# Minibinder design against an archaeal metallo-beta-lactamase domain protein

The starting design is a helical minibinder of 84 residues, modelled with its first three helices against a surface made mostly of loops. Its target is a metallo-beta-lactamase domain-containing protein from Archaea. All structures and binding effects described here come from computation, not experiment.

Target sequence: MKVLDALFMFRGIGLCSNIYVFWTPGKKVVMIDTGNGASENSISEMFKKYSIPLRRIEYIFLTHSHEDHISGVKEVLLYSNPIIVAHENTFSHLERLIGKLDTSRLVRAVDGQVIKTEYGSFRIIYTPGHTLDSICILNEDLKALFTGDTVFTGGFYGRTDLPTGDLTQMRKSLSRLLSIKVKYMFPGHGPYLKGEDSIRKNISEALSAASMEESENEYPVII

Starting design: MSKRSKKKLEVLEQYTPDEVIMLIKFNGKQKGRVKFLLKALFAKVGKEEEEEIKKKVEEAIKGAPKGQEAYKEFLKEYEEEKKK

Here is the predicted structure of the unmutated complex.
Amino acid sequence: MKVLDALFMFRGIGLCSNIYVFWTPGKKVVMIDTGNGASENSISEMFKKYSIPLRRIEYIFLTHSHEDHISGVKEVLLYSNPIIVAHENTFSHLERLIGKLDTSRLVRAVDGQVIKTEYGSFRIIYTPGHTLDSICILNEDLKALFTGDTVFTGGFYGRTDLPTGDLTQMRKSLSRLLSIKVKYMFPGHGPYLKGEDSIRKNISEALSAASMEESENEYPVII
Amino acid sequence: MSKRSKKKLEVLEQYTPDEVIMLIKFNGKQKGRVKFLLKALFAKVGKEEEEEIKKKVEEAIKGAPKGQEAYKEFLKEYEEEKKK
Repeated sequence: MKVLDALFMFRGIGLCSNIYVFWTPGKKVVMIDTGNGASENSISEMFKKYSIPLRRIEYIFLTHSHEDHISGVKEVLLYSNPIIVAHENTFSHLERLIGKLDTSRLVRAVDGQVIKTEYGSFRIIYTPGHTLDSICILNEDLKALFTGDTVFTGGFYGRTDLPTGDLTQMRKSLSRLLSIKVKYMFPGHGPYLKGEDSIRKNISEALSAASMEESENEYPVII
Repeated sequence: MSKRSKKKLEVLEQYTPDEVIMLIKFNGKQKGRVKFLLKALFAKVGKEEEEEIKKKVEEAIKGAPKGQEAYKEFLKEYEEEKKK
């Protein structure tokens, strides 16, 4: 589904990340996350449906190392040779999944790094908590925050009880995100959120919930 | 139901059934969370989809005793409401 002029959002089916695709005719493609690699979440089928050129993928940003976000990279590599931007630890997980990567096509994502594309400047925000390799990606021109599994619409935050998860880091990451003014929040699962005030309230709710996890928080957490 | 809980249920209407079932799977050890999610899920399930959704929920909570307990309690109330 086209959610902005040059941005498509493909909701995952089953245990599968949302897949974000920047494309307009005449420009290259930028992706954020790749889903779970299952046929029902096929990148080539989605691109074909919307006439998005599979052979023109310039960048893939990966929000973190979980398989439901990174597994579609194998499919993309059949058609394109993108630069893959991710935390260093995410590359280790990806190599375990699909084999050795061309290191000349990898960019280690670090906090504050900016990557310029045809769709604007993408700033990396290190947001550990769900995993030690979790990042958010801010498109500074659109004021659009891609949150992976750090925070979701509804005041939900990513679970911290899986390997490399850490609740204290999640609280710090959520608190840091509160200082960022954005027009859009595009999470790794579920619907996106529009509106600076609504997004601020949403992240504040997530932080409040994360601060009460041991005190019988009645609200669900997301992967 | 509290005002906060009603607001959260309304937000969950923006989630797809598959997304809510995924949430049930990953919150399966938390009885109260599973009941909350089941309420949201079955509020938007049509009669034609109900059996498929029930099977997916049962699979999602497989191996989660607290989630299975929550589902049995929810389903009893849900089926009683349908008879009325």

On binder helix 1, Lys8 pairs with target Glu205, while Val11 and Leu12 rest on the target loop from Thr153 to Phe156. Binder Tyr15 follows in a loop. On helix 2, Glu19 forms a salt bridge with target Arg11, and Met22 and Phe26 lie against target Leu15. Helix 3 meets the target's C-terminal tail. Each variant is made from, and compared with, the best design so far, called the working design.

Variant 1. When the mutations tyrosine 15 to arginine, leucine 23 to aspartate and phenylalanine 26 to tyrosine are introduced together, predicted binding declines sharply. The original side chains lie against the target's Pro191, Ile222 and Leu15, respectively, among other residues. Putting charged or more polar groups on these nonpolar patches may be costly, but the variant cannot be placed reliably and no single mutation can be blamed.

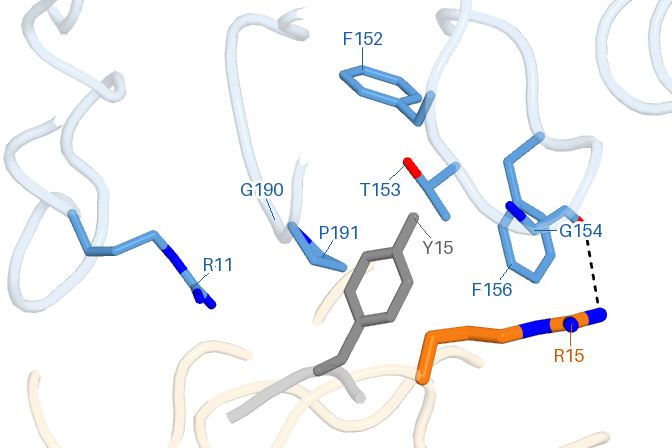
Tyrosine 15 to arginine near target Thr153, Phe156 and Pro191, with the old side chain gray, the new one orange and target residues blue. Here and below, any dashes link polar atoms that lie close in one sampled model; only those that persist from model to model count as bonds in the text.

Variant 2. Following tyrosine 15 to glycine, predicted binding is greatly reduced. The tyrosine hydrogen-bonds to the backbone of target Thr153 and sits among Phe156, Gly190 and Pro191. Glycine has no side chain to do either job and may also loosen the binder's loop. The model finds no dependable pose.

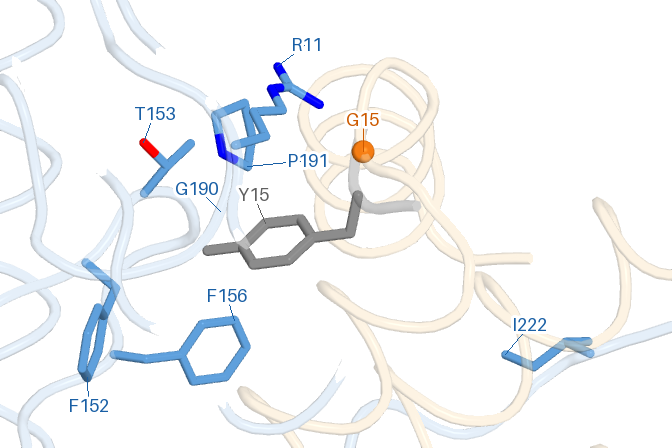
Tyrosine 15 to glycine, with target Thr153, Phe156, Gly190 and Pro191.

Variant 3. The expected effect on affinity of glutamate 19 to tyrosine is detrimental. The salt bridge to target Arg11 and a hydrogen bond to the Gly190 backbone give way to contacts with His189, Ile222 and Ile223. The binder shifts, and its Tyr15 lets go of target Thr153 and Phe156. The new contacts apparently do not repay these losses.

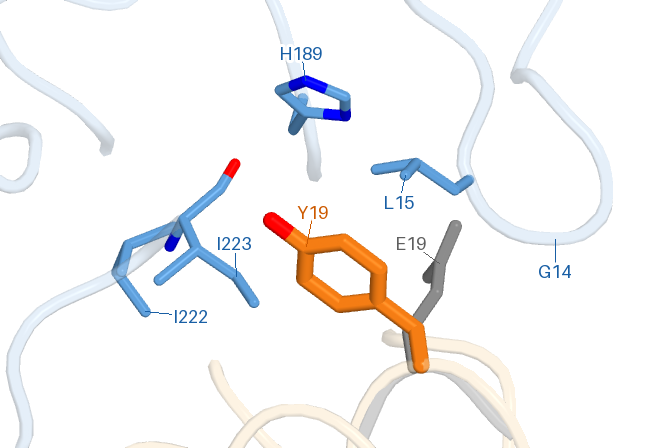
Glutamate 19 to tyrosine near target His189, Ile222 and Ile223, with the old binder laid onto the new pose.

Variant 4. Taken together, tyrosine 15 to phenylalanine and glutamate 19 to glutamine appear to disfavor predicted binding strongly. Phe15 lacks the hydroxyl that reaches target Thr153 and touches only Gly190. Gln19 leaves target Arg11 for the Gly12 backbone and Gly14. Both mutations preserve shape while removing a polar interaction, and their effects cannot be separated here.

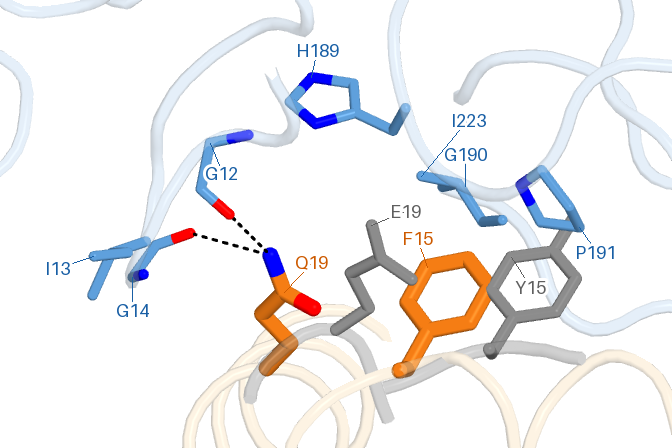
Tyrosine 15 to phenylalanine and glutamate 19 to glutamine, with target Gly12, Gly14 and Gly190.

Variant 5. With leucine 12 to valine, leucine 23 to isoleucine and leucine 37 to isoleucine in the working design, modelled binding falls steeply. The leucines touch target Phe156, Ile222 and Pro220, respectively. Their replacements branch close to the backbone, which generally suits helices less well, but without a trustworthy pose that explanation is tentative.

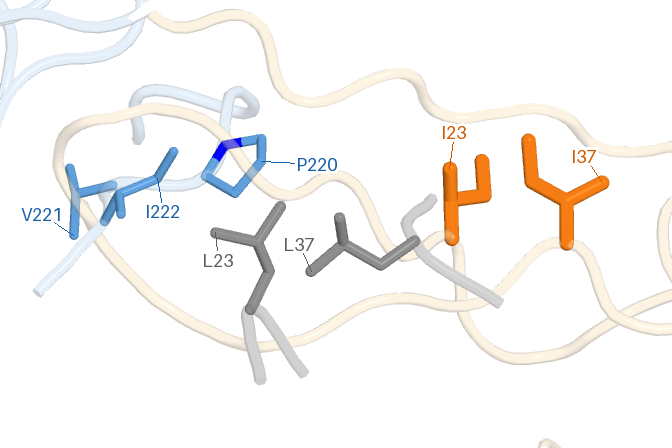
Leucines 23 and 37 to isoleucine near target Pro220, Val221 and Ile222, with the variant laid onto the earlier pose.

Variant 6. Following glutamate 19 to glutamine alone, predicted binding is much reduced. The amide still hydrogen-bonds to target Arg11, but the salt bridge and the bond to Gly190 disappear, and the binder shifts. Since the side chains are nearly the same size, the charge is probably what matters. This mutation could suffice to explain variant 4, leaving the phenylalanine's effect unknown.

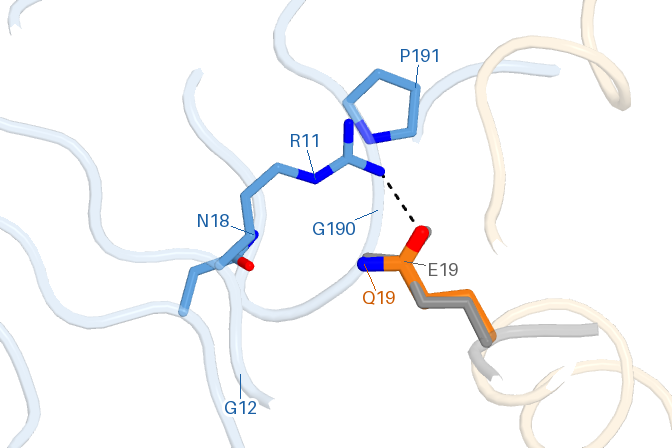
Glutamate 19 to glutamine, with target Arg11 and Gly190.

Variant 7. The predicted effect of lysine 25 to glutamate is beneficial. The lysine, on helix 2, has no lasting contact with the target. Glutamate forms a salt bridge with target Arg159, and its backbone also hydrogen-bonds to that residue. The pose adjusts, bringing binder Phe26 against target His130, Asp149 and Gly158. An acid plausibly suits the nearby arginine better than another positive charge. Glu25 enters the working design.

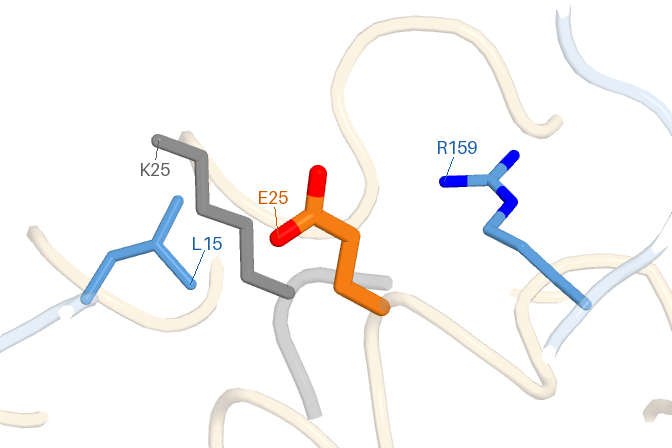
Lysine 25 to glutamate, with target Leu15 and Arg159.

Variant 8. Taken on its own, lysine 29 to glutamine is predicted to disfavor binding. In the current pose this lysine, in the loop after helix 2, forms a salt bridge with target Asp161. Glutamine makes no persistent contact, and the binder shifts, its Asp18 losing a hydrogen bond to target Gly14. The missing charge pair is a likely cause in this setting.

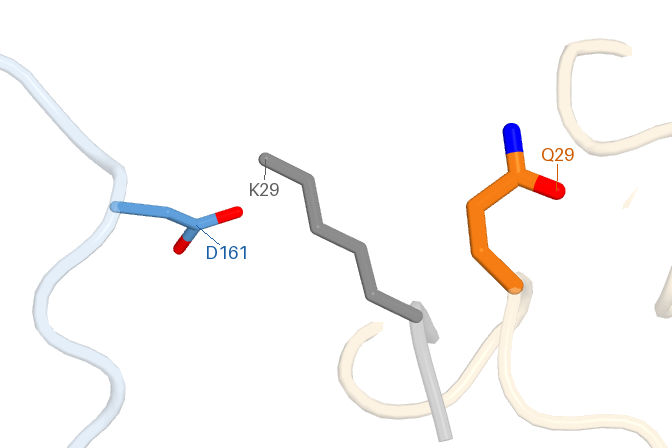
Lysine 29 to glutamine beside target Asp161.

Variant 9. When serine 5 to valine and tyrosine 15 to threonine are introduced, computed binding drops markedly. Neither side chain at binder position 5 holds on to the target. Threonine seems too short to replace the tyrosine: it loses the bond to target Thr153 and only grazes Arg11 and Pro191. Position 15 is the likelier cause, though the mutations are not tested separately.

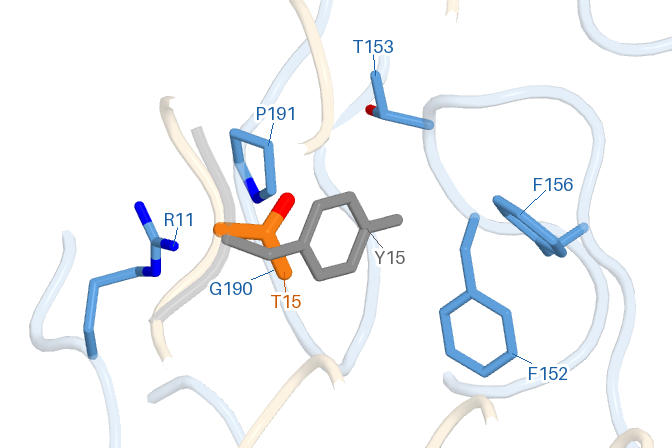
Tyrosine 15 to threonine, with target Arg11, Thr153 and Pro191.

Variant 10. Following methionine 22 to lysine, predicted binding is essentially unaltered. Methionine nestles against target Leu15, Phe152 and His189. Lysine keeps the His189 contact and reaches target Asp68 for a salt bridge, apparently an even trade for the lost nonpolar packing. The working design keeps methionine.

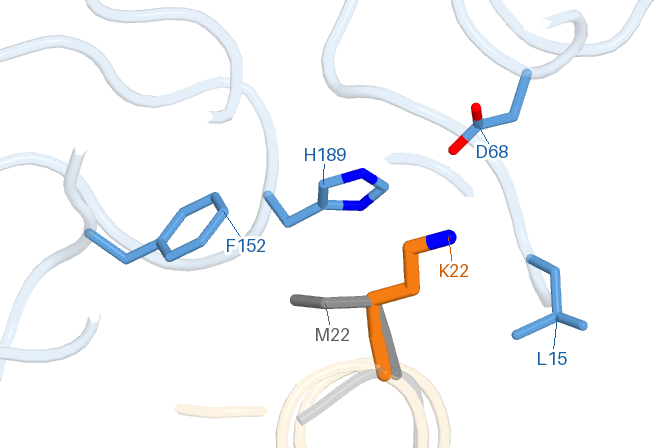
Methionine 22 to lysine, with target Leu15, Asp68, Phe152 and His189.

Variant 11. The expected effect of glutamate 19 to leucine with phenylalanine 36 to tyrosine is strongly detrimental. The binder adopts a different pose, with Leu19 on target His189 and Tyr36, from a previously unengaged position in helix 3, on target Tyr219. Leucine cannot pair with target Arg11, which fits the earlier losses at position 19, although Tyr36 may contribute.

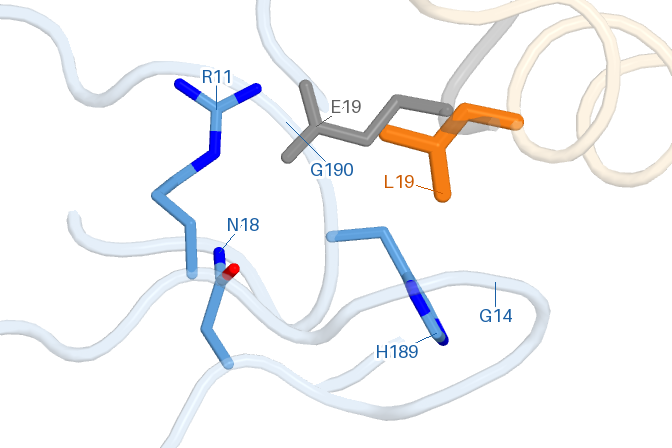
Glutamate 19 to leucine, with target Arg11, His189 and Gly190.

Variant 12. As a set, methionine 22 to lysine, phenylalanine 26 to glutamine and glutamine 30 to arginine appear to favor predicted binding. Lys22 again pairs with target Asp68. Where phenylalanine only packed, Gln26 hydrogen-bonds to target Asp149 and the Arg159 backbone, so an amide may better suit this partly polar site. In the next loop, Arg30 bonds to target Tyr157 and lies along Glu213, which the glutamine only brushed. The gain comes despite binder Glu25 losing its salt bridge. Lys22 alone is neutral, pointing to the other mutations or the combination. All three are carried forward.

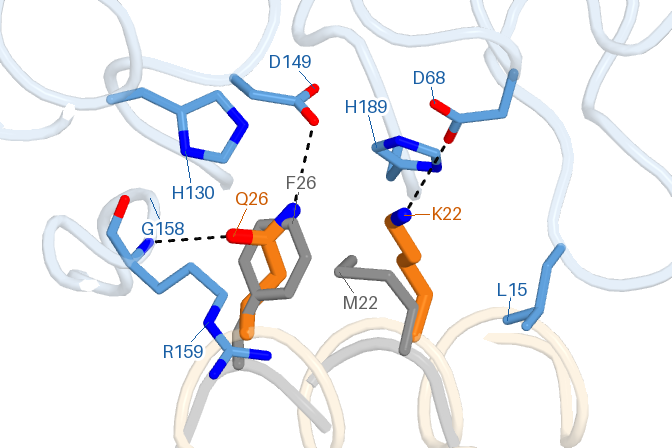
Phenylalanine 26 to glutamine and methionine 22 to lysine, with target Asp68, Asp149, Arg159 and His189.

Variant 13. When glutamine 26 to asparagine is introduced, predicted binding holds about steady. The shorter amide gives up target Asp149 and Phe152 but hydrogen-bonds to the backbone at Tyr157 and Arg159, and binder Glu25 recovers its salt bridge. These changes seem to balance, and Gln26 stays.

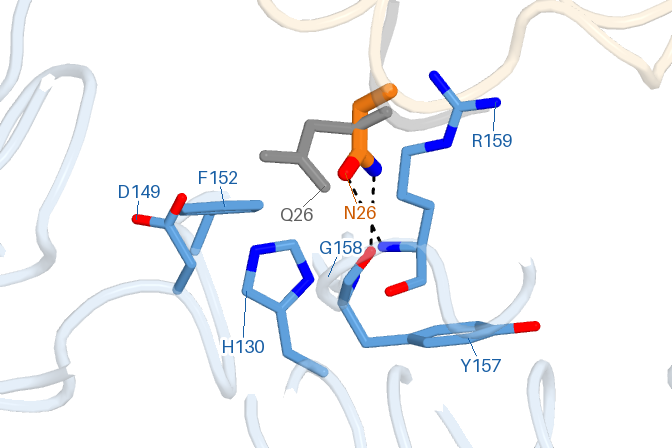
Glutamine 26 to asparagine, with target Asp149, Tyr157, Gly158 and Arg159.

Variant 14. Following proline 17 to lysine and lysine 29 to glutamine, modelled binding is enhanced. Position 17, at the start of helix 2, has no steady target contact either way. Unlike in variant 8, Lys29 now has no salt bridge to lose, and glutamine rests on target Asp161 as the lysine does. Binder Arg30 switches from the side chain of target Tyr157 to the backbone of Tyr157 and Gly158, and Gln26 adds a main-chain bond to target Arg159. The contacts do not reveal which mutation brings this about. Both join the working design.

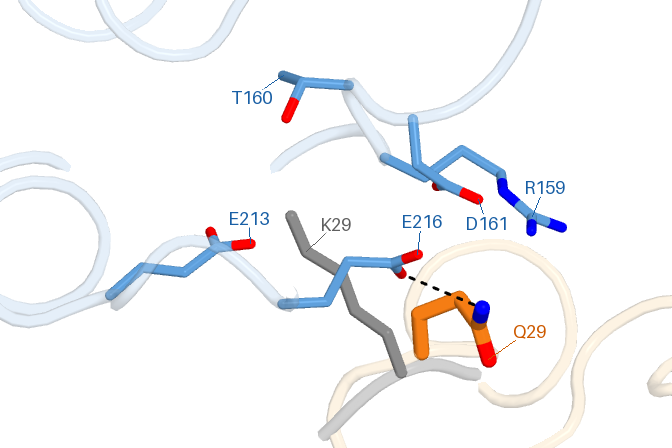
Lysine 29 to glutamine, with target Arg159, Thr160 and Asp161.

Variant 15. The predicted effect of glutamate 19 to leucine, now alone, is severely detrimental. The salt bridge to target Arg11 is no longer possible, and no reliable pose emerges. Even with the contacts gained farther along helix 2, the interface seems to depend on this acid.

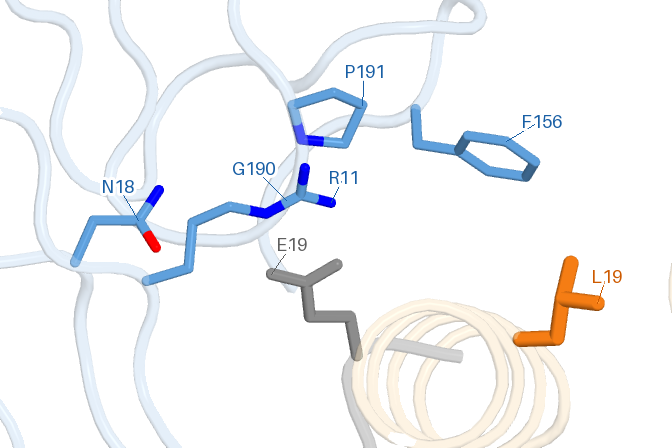
Glutamate 19 to leucine near target Arg11 and Gly190, with the variant laid onto the earlier pose.

Variant 16. Together, lysine 8 to glutamate, glutamine 26 to phenylalanine and lysine 66 to aspartate are predicted to disfavor binding heavily. Position 8 loses its salt bridge to target Glu205 and its bond to the Gly154 backbone. Phe26 touches target Arg159 without the glutamine's hydrogen bonds, and position 66, on helix 5, leaves target Glu216. The pose shifts. The new acids may be repelled by those target glutamates, but the loss cannot be assigned to one mutation.

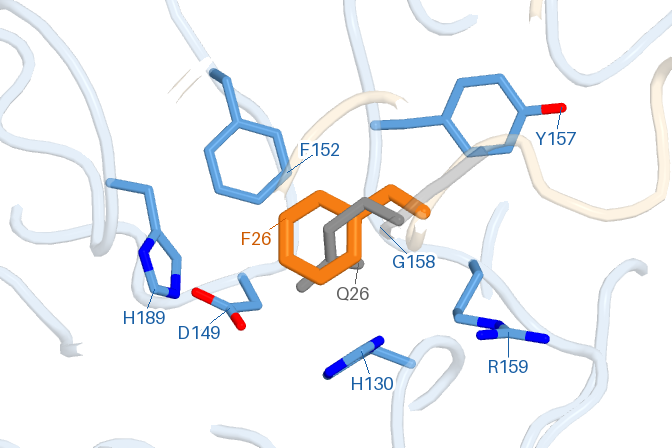
Glutamine 26 to phenylalanine, with target Asp149, Phe152 and Arg159.

Variant 17. When arginine 4 to tyrosine and glutamate 19 to histidine are introduced, expected binding declines greatly. The model cannot place the binder with confidence. Binder Arg4 only skims target Glu205, whereas Glu19 holds the salt bridge to target Arg11, so histidine is the more probable cause.

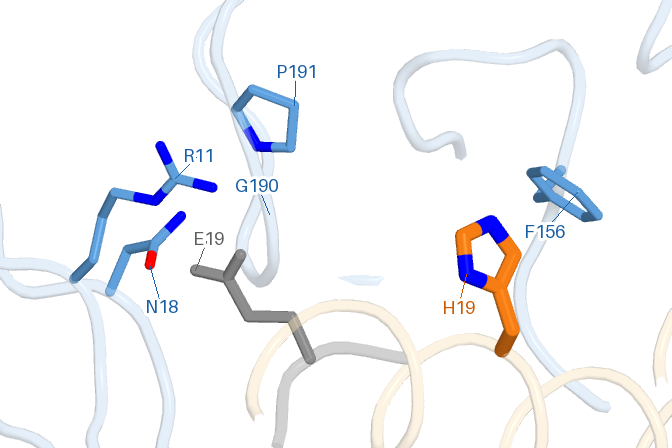
Glutamate 19 to histidine near target Arg11 and Gly190, with the variant laid onto the earlier pose.

The best design overall is variant 14, which carries Lys17, Lys22, Glu25, Gln26, Gln29 and Arg30. It is predicted to bind far better than the starting design, with a confidently modelled interface.

Final design: MSKRSKKKLEVLEQYTKDEVIKLIEQNGQRKGRVKFLLKALFAKVGKEEEEEIKKKVEEAIKGAPKGQEAYKEFLKEYEEEKKK

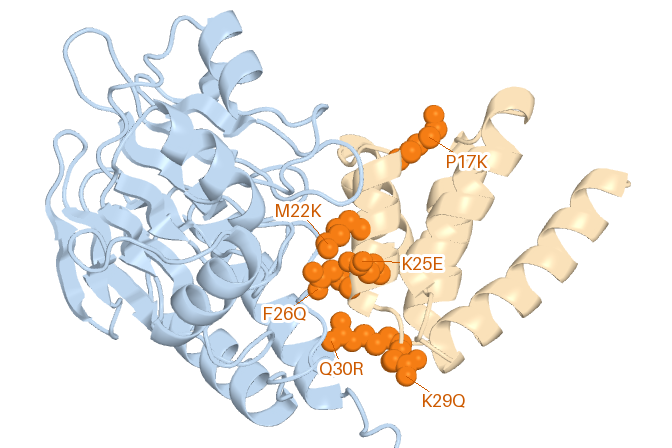
The final complex, with the target pale blue, the binder pale orange and side chains that differ from the start as orange spheres.

The predictions favor, above all, an acid at binder position 19 facing target Arg11 and a tyrosine at 15 that spans target Thr153, Gly190 and Pro191. Every variant altering either fares worse. Binder Val11, Leu12, Leu23 and Leu37 supply nonpolar cover for the target loop from Phe152 to Phe156, though none is tested singly.

Along target Tyr157 to Asp161, the predictions favor polar partners: glutamate at binder position 25, an amide of either length at 26, and arginine at 30, which joins binder Arg33 in pairing with target Glu213. Position 22 accepts methionine or lysine. At 29, lysine is preferred while it pairs with target Asp161, and glutamine is accommodated in the later design. The modelled results argue against removing the charge at 19 or shrinking the side chain at 15. Less certainly, they also discourage acids at 8 and 66, which face target glutamates, and swapping the interface leucines for valine or isoleucine.